Design review of a minibinder against ribosomal protein bS6

A tyrosine set in a loop beside a run of strands was the most distinctive residue of this site on small ribosomal subunit protein bS6 from Clostridia. The strands offered a hydrophobic patch bordered by charged side chains, and the starting binder was a helical protein of 93 residues.

Target sequence: MRKYECLYIIDAELEEDAIQAEVDKYAQLLEKHECEEVSIDAWGKRRLAYEIRKKREGYYVLMEYNGPADFVSELERLMGIDEKVMKYLVTKKEK

Starting binder sequence: NKKKKKKKKKFKRLKKKYRRELLEMMLEFYSFVDYIIENLAKKDDEEVEKEAEEVLDEFIDELAEKFEDEFDSKEEAREMAYLLVKDFADEVV

Predicted starting complex, target first:
Amino acid sequence: MRKYECLYIIDAELEEDAIQAEVDKYAQLLEKHECEEVSIDAWGKRRLAYEIRKKREGYYVLMEYNGPADFVSELERLMGIDEKVMKYLVTKKEK
Amino acid sequence: NKKKKKKKKKFKRLKKKYRRELLEMMLEFYSFVDYIIENLAKKDDEEVEKEAEEVLDEFIDELAEKFEDEFDSKEEAREMAYLLVKDFADEVV
Repeated sequence: MRKYECLYIIDAELEEDAIQAEVDKYAQLLEKHECEEVSIDAWGKRRLAYEIRKKREGYYVLMEYNGPADFVSELERLMGIDEKVMKYLVTKKEK
Repeated sequence: NKKKKKKKKKFKRLKKKYRRELLEMMLEFYSFVDYIIENLAKKDDEEVEKEAEEVLDEFIDELAEKFEDEFDSKEEAREMAYLLVKDFADEVV
């Protein structure tokens, strides 16, 4: 169990309900995988520094959690195939 | 010894205070690198590395400006920002 941060970007052109469904999707995924001390902080719509898929806006979400190291690969895999997730970055925190 | 201990304490405090900025900057940096790589037909590896270094230098300067008043010189603030970015890069999975 280790502390992680995941900052990811949801396609801002989606309707608000679809954006919230994506946020809920990954929050539930963390709960399913023994993650603890989950904190989800939606930063909201922000202009991208560099366009992704020809889009200049994204909806930023920061997840912080305690979780098993082997879950990170599954999280990154799921975000990588999710067309609604434009980008993601996972970092491990030092205690 | 007191000078090194004071510097280490300030490093830890600034790392904690600016962690969200570091995370955002690093995500933007990797997005930039991906963008350049997708346009590789226009650039070779040496050009990609040079452009990436320039963007990283810009991030370091921007970060240093946020806490510049805590240091005796701009150069000292930039050195701290460099150390923060370098340390944070090791945390990326």

All structures and binding outcomes described here came from computation, and none was measured. Each variant was built on the incumbent, the best design at that point, and compared with it. Mutations always refer to the binder.

1. L23A with V92Q, when compared with the starting design, produced far looser predicted binding. Binder L23, in helix 1, had rested against target E5 and T91, and V92, in the binder's tail, against target L89. The variant could not be placed on the target with confidence. Losing hydrophobic surface at these positions may have undone the docking, but the two effects were not separated. The starting design remained the incumbent.

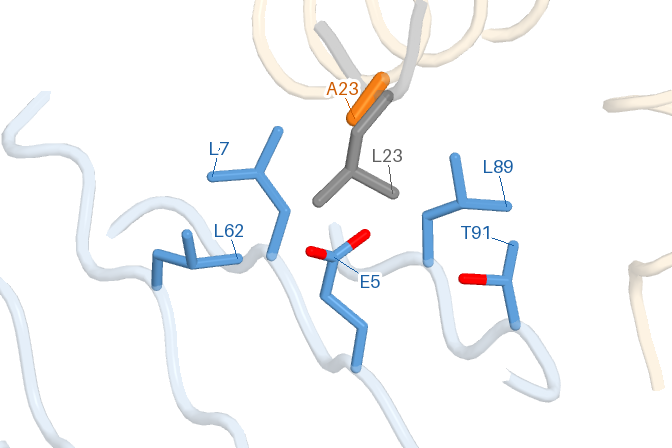
L23A is shown with the old side chain in gray, the new one in orange, and target E5, L7, L62, L89 and T91 in blue. These views use one predicted model apiece and draw its polar contacts as dashes; some don't hold up in repeat predictions, and the text doesn't count them.

2. S31G with D44S was annotated as neutral for predicted affinity. Binder S31 had grazed target I52 and K87, and the glycine made similarly faint contact with target Y50 and K87. Binder position 44, in a loop, had no lasting contact in either form. The interface changed little, and neither mutation was kept.

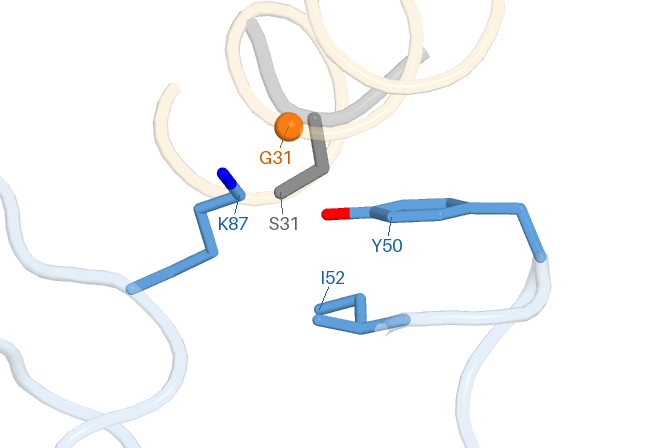
S31G is shown with target Y50, I52 and K87.

3. Adding E24A was expected to make binding tighter. In helix 1, the glutamate had lain against target W43 and formed a salt bridge with target R46; alanine kept only the tryptophan contact. Binder E28 gained a hydrogen bond to target Y60, and binder S31 and F88 met target K87 and L89, respectively. Contacts from binder R20, M26 and E28 to target L62, L89 and A49 lapsed. The smaller side chain may have let the helix settle in a way worth more than the salt bridge. E24A was carried forward.

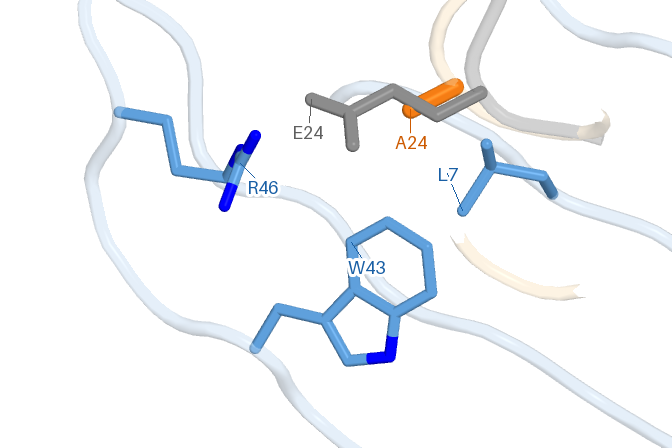
E24A is shown with target L7, W43 and R46.

4. For the V55I and V92M variant, predicted affinity stayed about level with the incumbent. Binder V55, in helix 2, had touched target Y50, whereas isoleucine made no consistent contact. Methionine at binder position 92 covered target L89 as valine had, while binder Y30 lost its contact with that leucine. The interface apparently tolerated these hydrophobic exchanges, and neither was kept.

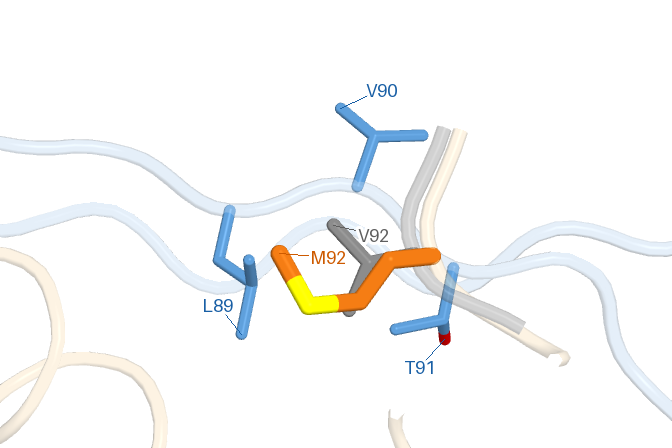
V92M is shown with target L89, V90 and T91.

5. Given E28F and F32A, both in helix 1, the model expected diminished binding. Binder position 28 traded its hydrogen bond to target Y60 for nonpolar contact with target A49 and Y50. Binder A32 still reached target Y50, though with much less surface than a ring. Other contacts shifted both ways, with binder Y35 meeting that tyrosine and binder V55 leaving it. Either the lost hydrogen bond or the lost ring could have been responsible, and both mutations were dropped.

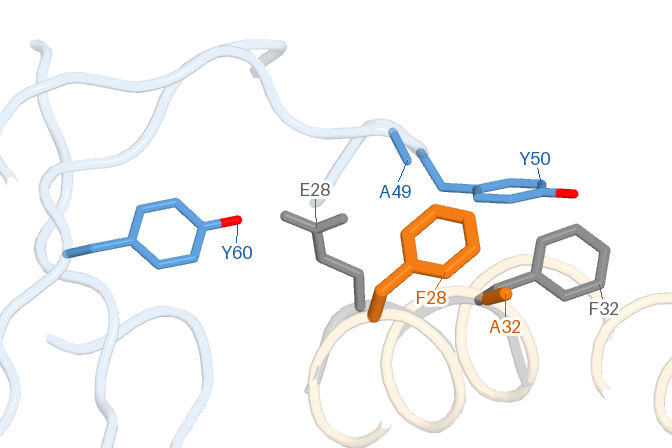
E28F and F32A are shown with target A49, Y50 and Y60.

6. L27I, when compared with the incumbent, produced tighter predicted binding. This helix 1 residue sat at the centre of the strand surface, against target L7, I9, K87, Y88 and L89, and isoleucine kept the same partners. The contacts alone therefore did not explain the gain, although branching nearer the backbone may have fitted the patch more closely. L27I was carried forward.

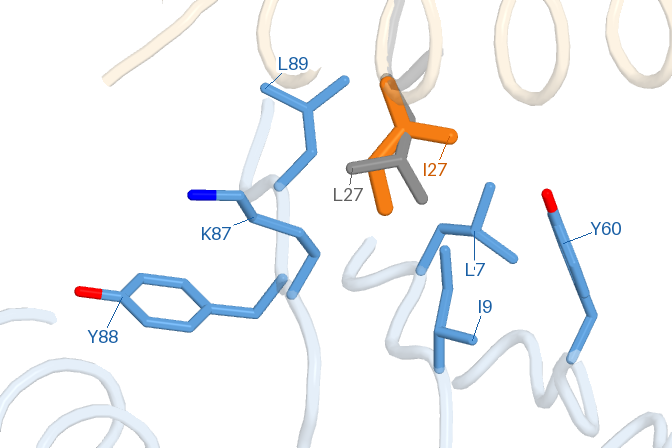
L27I is shown with target L7, I9, Y60, K87, Y88 and L89.

7. S31G with Y35S was annotated as enhancing predicted affinity. Glycine loosened the contact of helix 1 with target I52 and K87. Binder Y35 had lacked a stable partner, but serine formed a hydrogen bond to the backbone of target E51. Binder E28 and F59 also settled against target Y60 and A49, while binder R20 lost its salt bridge to target D41. Smaller side chains may have let the target loop approach more comfortably. The neutral result for S31G in variant 2 hinted at a role for Y35S, but that mutation was never tested alone. Both were carried forward.

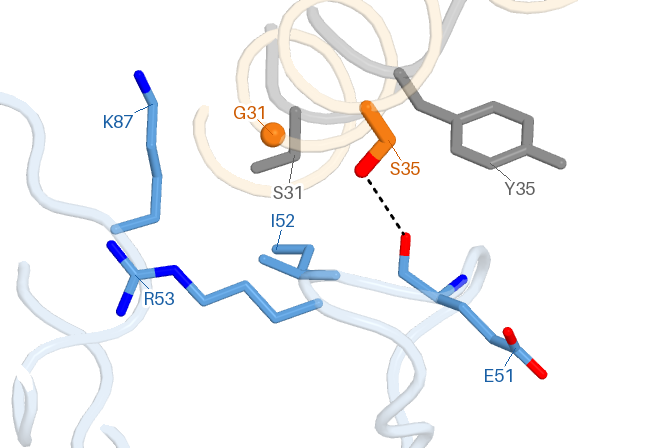
S31G and Y35S are shown with target E51, I52, R53 and K87.

8. Adding K15R and L40Y was expected to make little difference to binding. Binder position 15, in helix 1, kept its positive charge, and position 40, in a loop, became aromatic. Neither engaged the target consistently before or after, which probably accounted for the result. The incumbent stood.

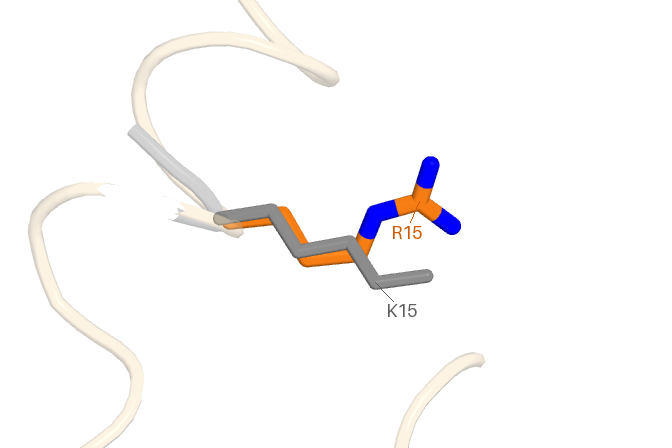
K15R is shown with no target residue near enough to be drawn.

9. For the L40Y and V92I variant, computed affinity stayed about level. Binder Y40 again found no lasting partner, and binder I92 lay on target L89 just as valine had. Together with variant 4, this suggested that position 92 accepted hydrophobic side chains of several shapes. Neither mutation was kept.

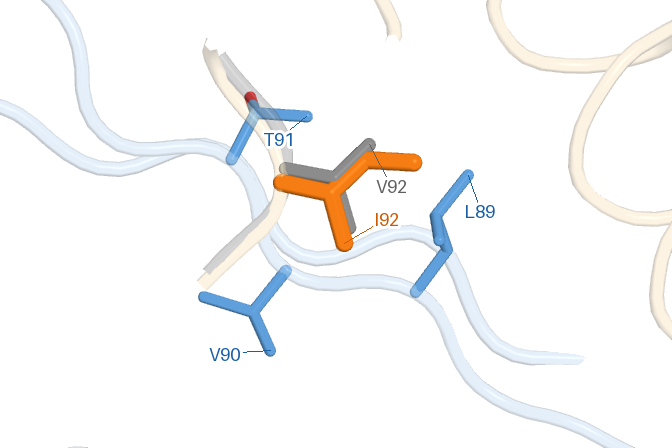
V92I is shown with target L89, V90 and T91.

10. Given R19E, the model expected diminished binding. Binder R19, in helix 1, had formed a salt bridge with target E5, and the reversal put two negative charges side by side. The glutamate did pair with target K93, and binder R20 regained target D41, but binder L23 lost contact with target L62. The new salt bridges apparently did not make up for the repulsion and the lost contacts, so arginine stayed.

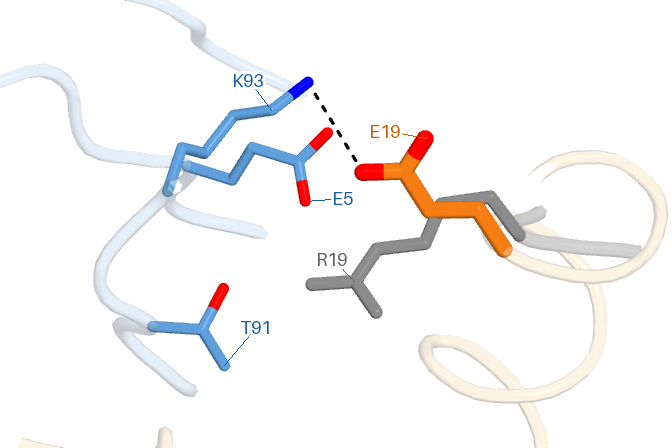
R19E is shown with target E5, T91 and K93.

11. I27V with V55A, when compared with the incumbent, produced looser predicted binding. Valine, a carbon smaller than isoleucine, kept most of the central contacts but no longer reached target Y8. Binder A55 still touched target Y50, while the hydrogen bond from binder S35 to target E51 disappeared. Both mutations removed hydrophobic bulk from the interface, so either could have contributed. Both were dropped.

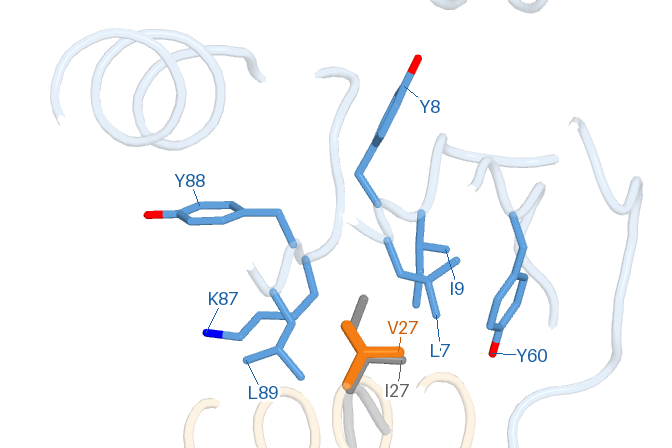
I27V is shown with target L7, Y8, I9, Y60, K87, Y88 and L89.

12. Y30D was annotated as reducing predicted affinity. The tyrosine, in helix 1, had covered target L89; aspartate instead lay against target K87 and formed a salt bridge with it. Binder M26 picked up contact with target L89. An exposed charge pair was probably a poor substitute for an aromatic ring beside the hydrophobic patch. Since variant 4 had lost the same tyrosine contact without penalty, the added charge or missing bulk may have mattered more than that contact. Tyrosine stayed.

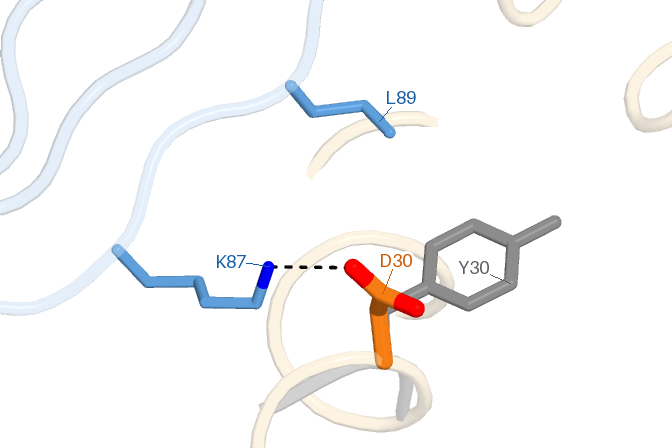
Y30D is shown with target K87 and L89.

13. Adding N39D was expected to leave binding much the same. The asparagine, in a binder loop, had no regular partner, and aspartate only brushed target K54. The hydrogen bond from binder S35 to target E51 was lost without evident cost, which suggested that it was not essential by itself. The mutation was not kept.

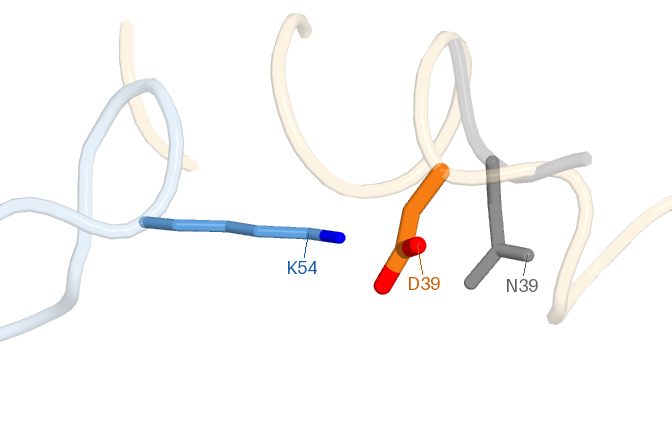
N39D is shown with target K54.

14. For the F32Y variant, predicted affinity stayed about level. Either ring on helix 1 lay against target Y50, and the added hydroxyl gained no hydrogen bond to the target. A salt bridge appeared between binder K15 and target E94 without a clear benefit. The two aromatics seemed interchangeable here, and phenylalanine stayed.

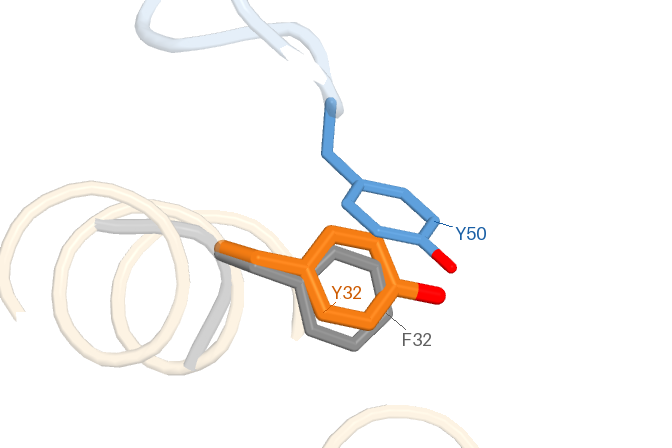
F32Y is shown with target Y50.

15. Given V55A and E76D, the model expected diminished binding. Binder A55 lost contact with target Y50, while binder position 76, in helix 3, had no stable contact in either form. Hydrogen bonds from binder S35 and E58 to target E51 and Y50 lapsed, as did the contact of binder F59 with target A49, although binder R20 regained target D41. V55A had now appeared in two poorer variants, which suggested, without isolating it, that alanine was too small to support the interface around the target loop. Neither mutation was kept.

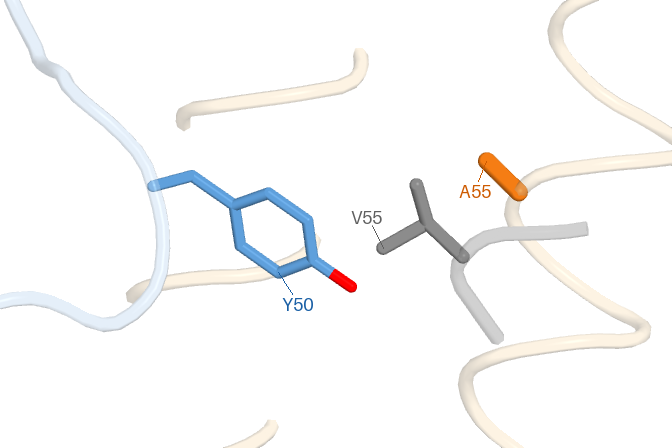
V55A is shown with target Y50.

16. F88L, when compared with the incumbent, produced roughly equivalent predicted binding. The phenylalanine, in helix 3, had rested on target L89 and T91, whereas leucine only skimmed the threonine. Binder M26 came into contact with target L89 and binder R20 paired with target D41, which may have offset the loss. The incumbent stood.

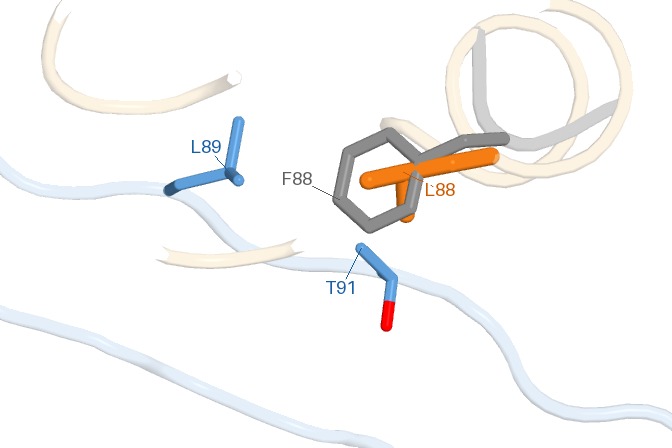
F88L is shown with target L89 and T91.

17. E28Y with V93H was annotated as greatly reducing predicted affinity. Binder E28 had touched target L48 and Y60 and hydrogen-bonded to target Y60 and the A49 backbone; tyrosine lay against target A49 and Y50 without those bonds. At the binder's C terminus, histidine kept the backbone pairing with target V90 and the contact with target V72, and added a hydrogen bond to target E76, but lost target Y4, T91 and K92. Binder S35 and F59 also lost their links to target E51 and A49. Both ends of the interface were disturbed, so the cost could not be assigned to one mutation. Both were dropped.

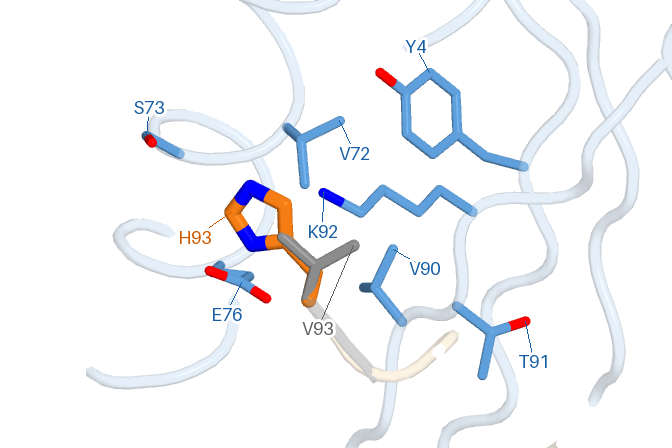
V93H is shown with target Y4, V72, S73, E76, V90, T91 and K92.

The best design was variant 7, which carried E24A, L27I, S31G and Y35S. It was predicted to bind far better than the starting design, and its interface was modelled with confidence.

Final binder sequence: NKKKKKKKKKFKRLKKKYRRELLAMMIEFYGFVDSIIENLAKKDDEEVEKEAEEVLDEFIDELAEKFEDEFDSKEEAREMAYLLVKDFADEVV

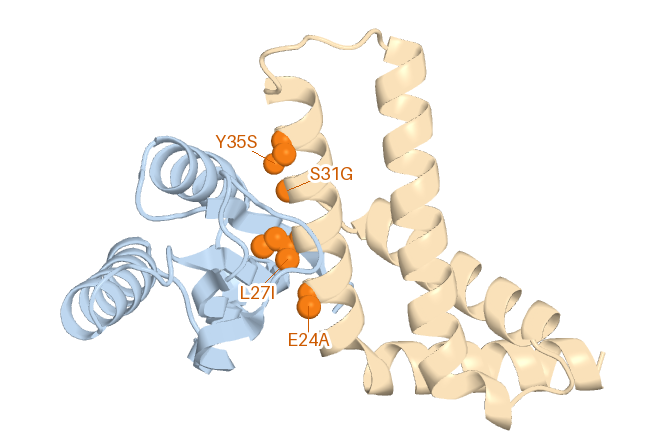
The final complex is shown with the target in pale blue, the binder in pale orange, and the side chains that differ from the start as orange spheres.

The predictions favored a binder that laid helix 1 across the target's hydrophobic strands, with isoleucine at position 27 over target L7, I9, Y88 and L89. Around it, the favored binder kept L23 against target L62, Y30 against target L89 and a positive R19 opposite target E5. Small residues were preferred at binder position 24, beside target W43, and at positions 31 and 35 taken together. At the loop bearing target Y50, the predictions favored a hydrogen-bonding glutamate at binder position 28, an aromatic at 32, and valine or isoleucine at 55, although that evidence came largely from paired mutations. The binder's tail paired its backbone with target V90 and K92, with valine, isoleucine or methionine accepted at position 92 and valine retained at 93.

The predictions disfavored acidic residues at binder positions 19 and 30, even when they formed new salt bridges. They also disfavored the paired mutations that put an aromatic at 28, shrank the hydrophobic residues at 23, 27, 32 or 55, or placed a polar side chain at 92 or 93. Changes at binder positions 15, 39, 40 and 44 offered no predicted gain.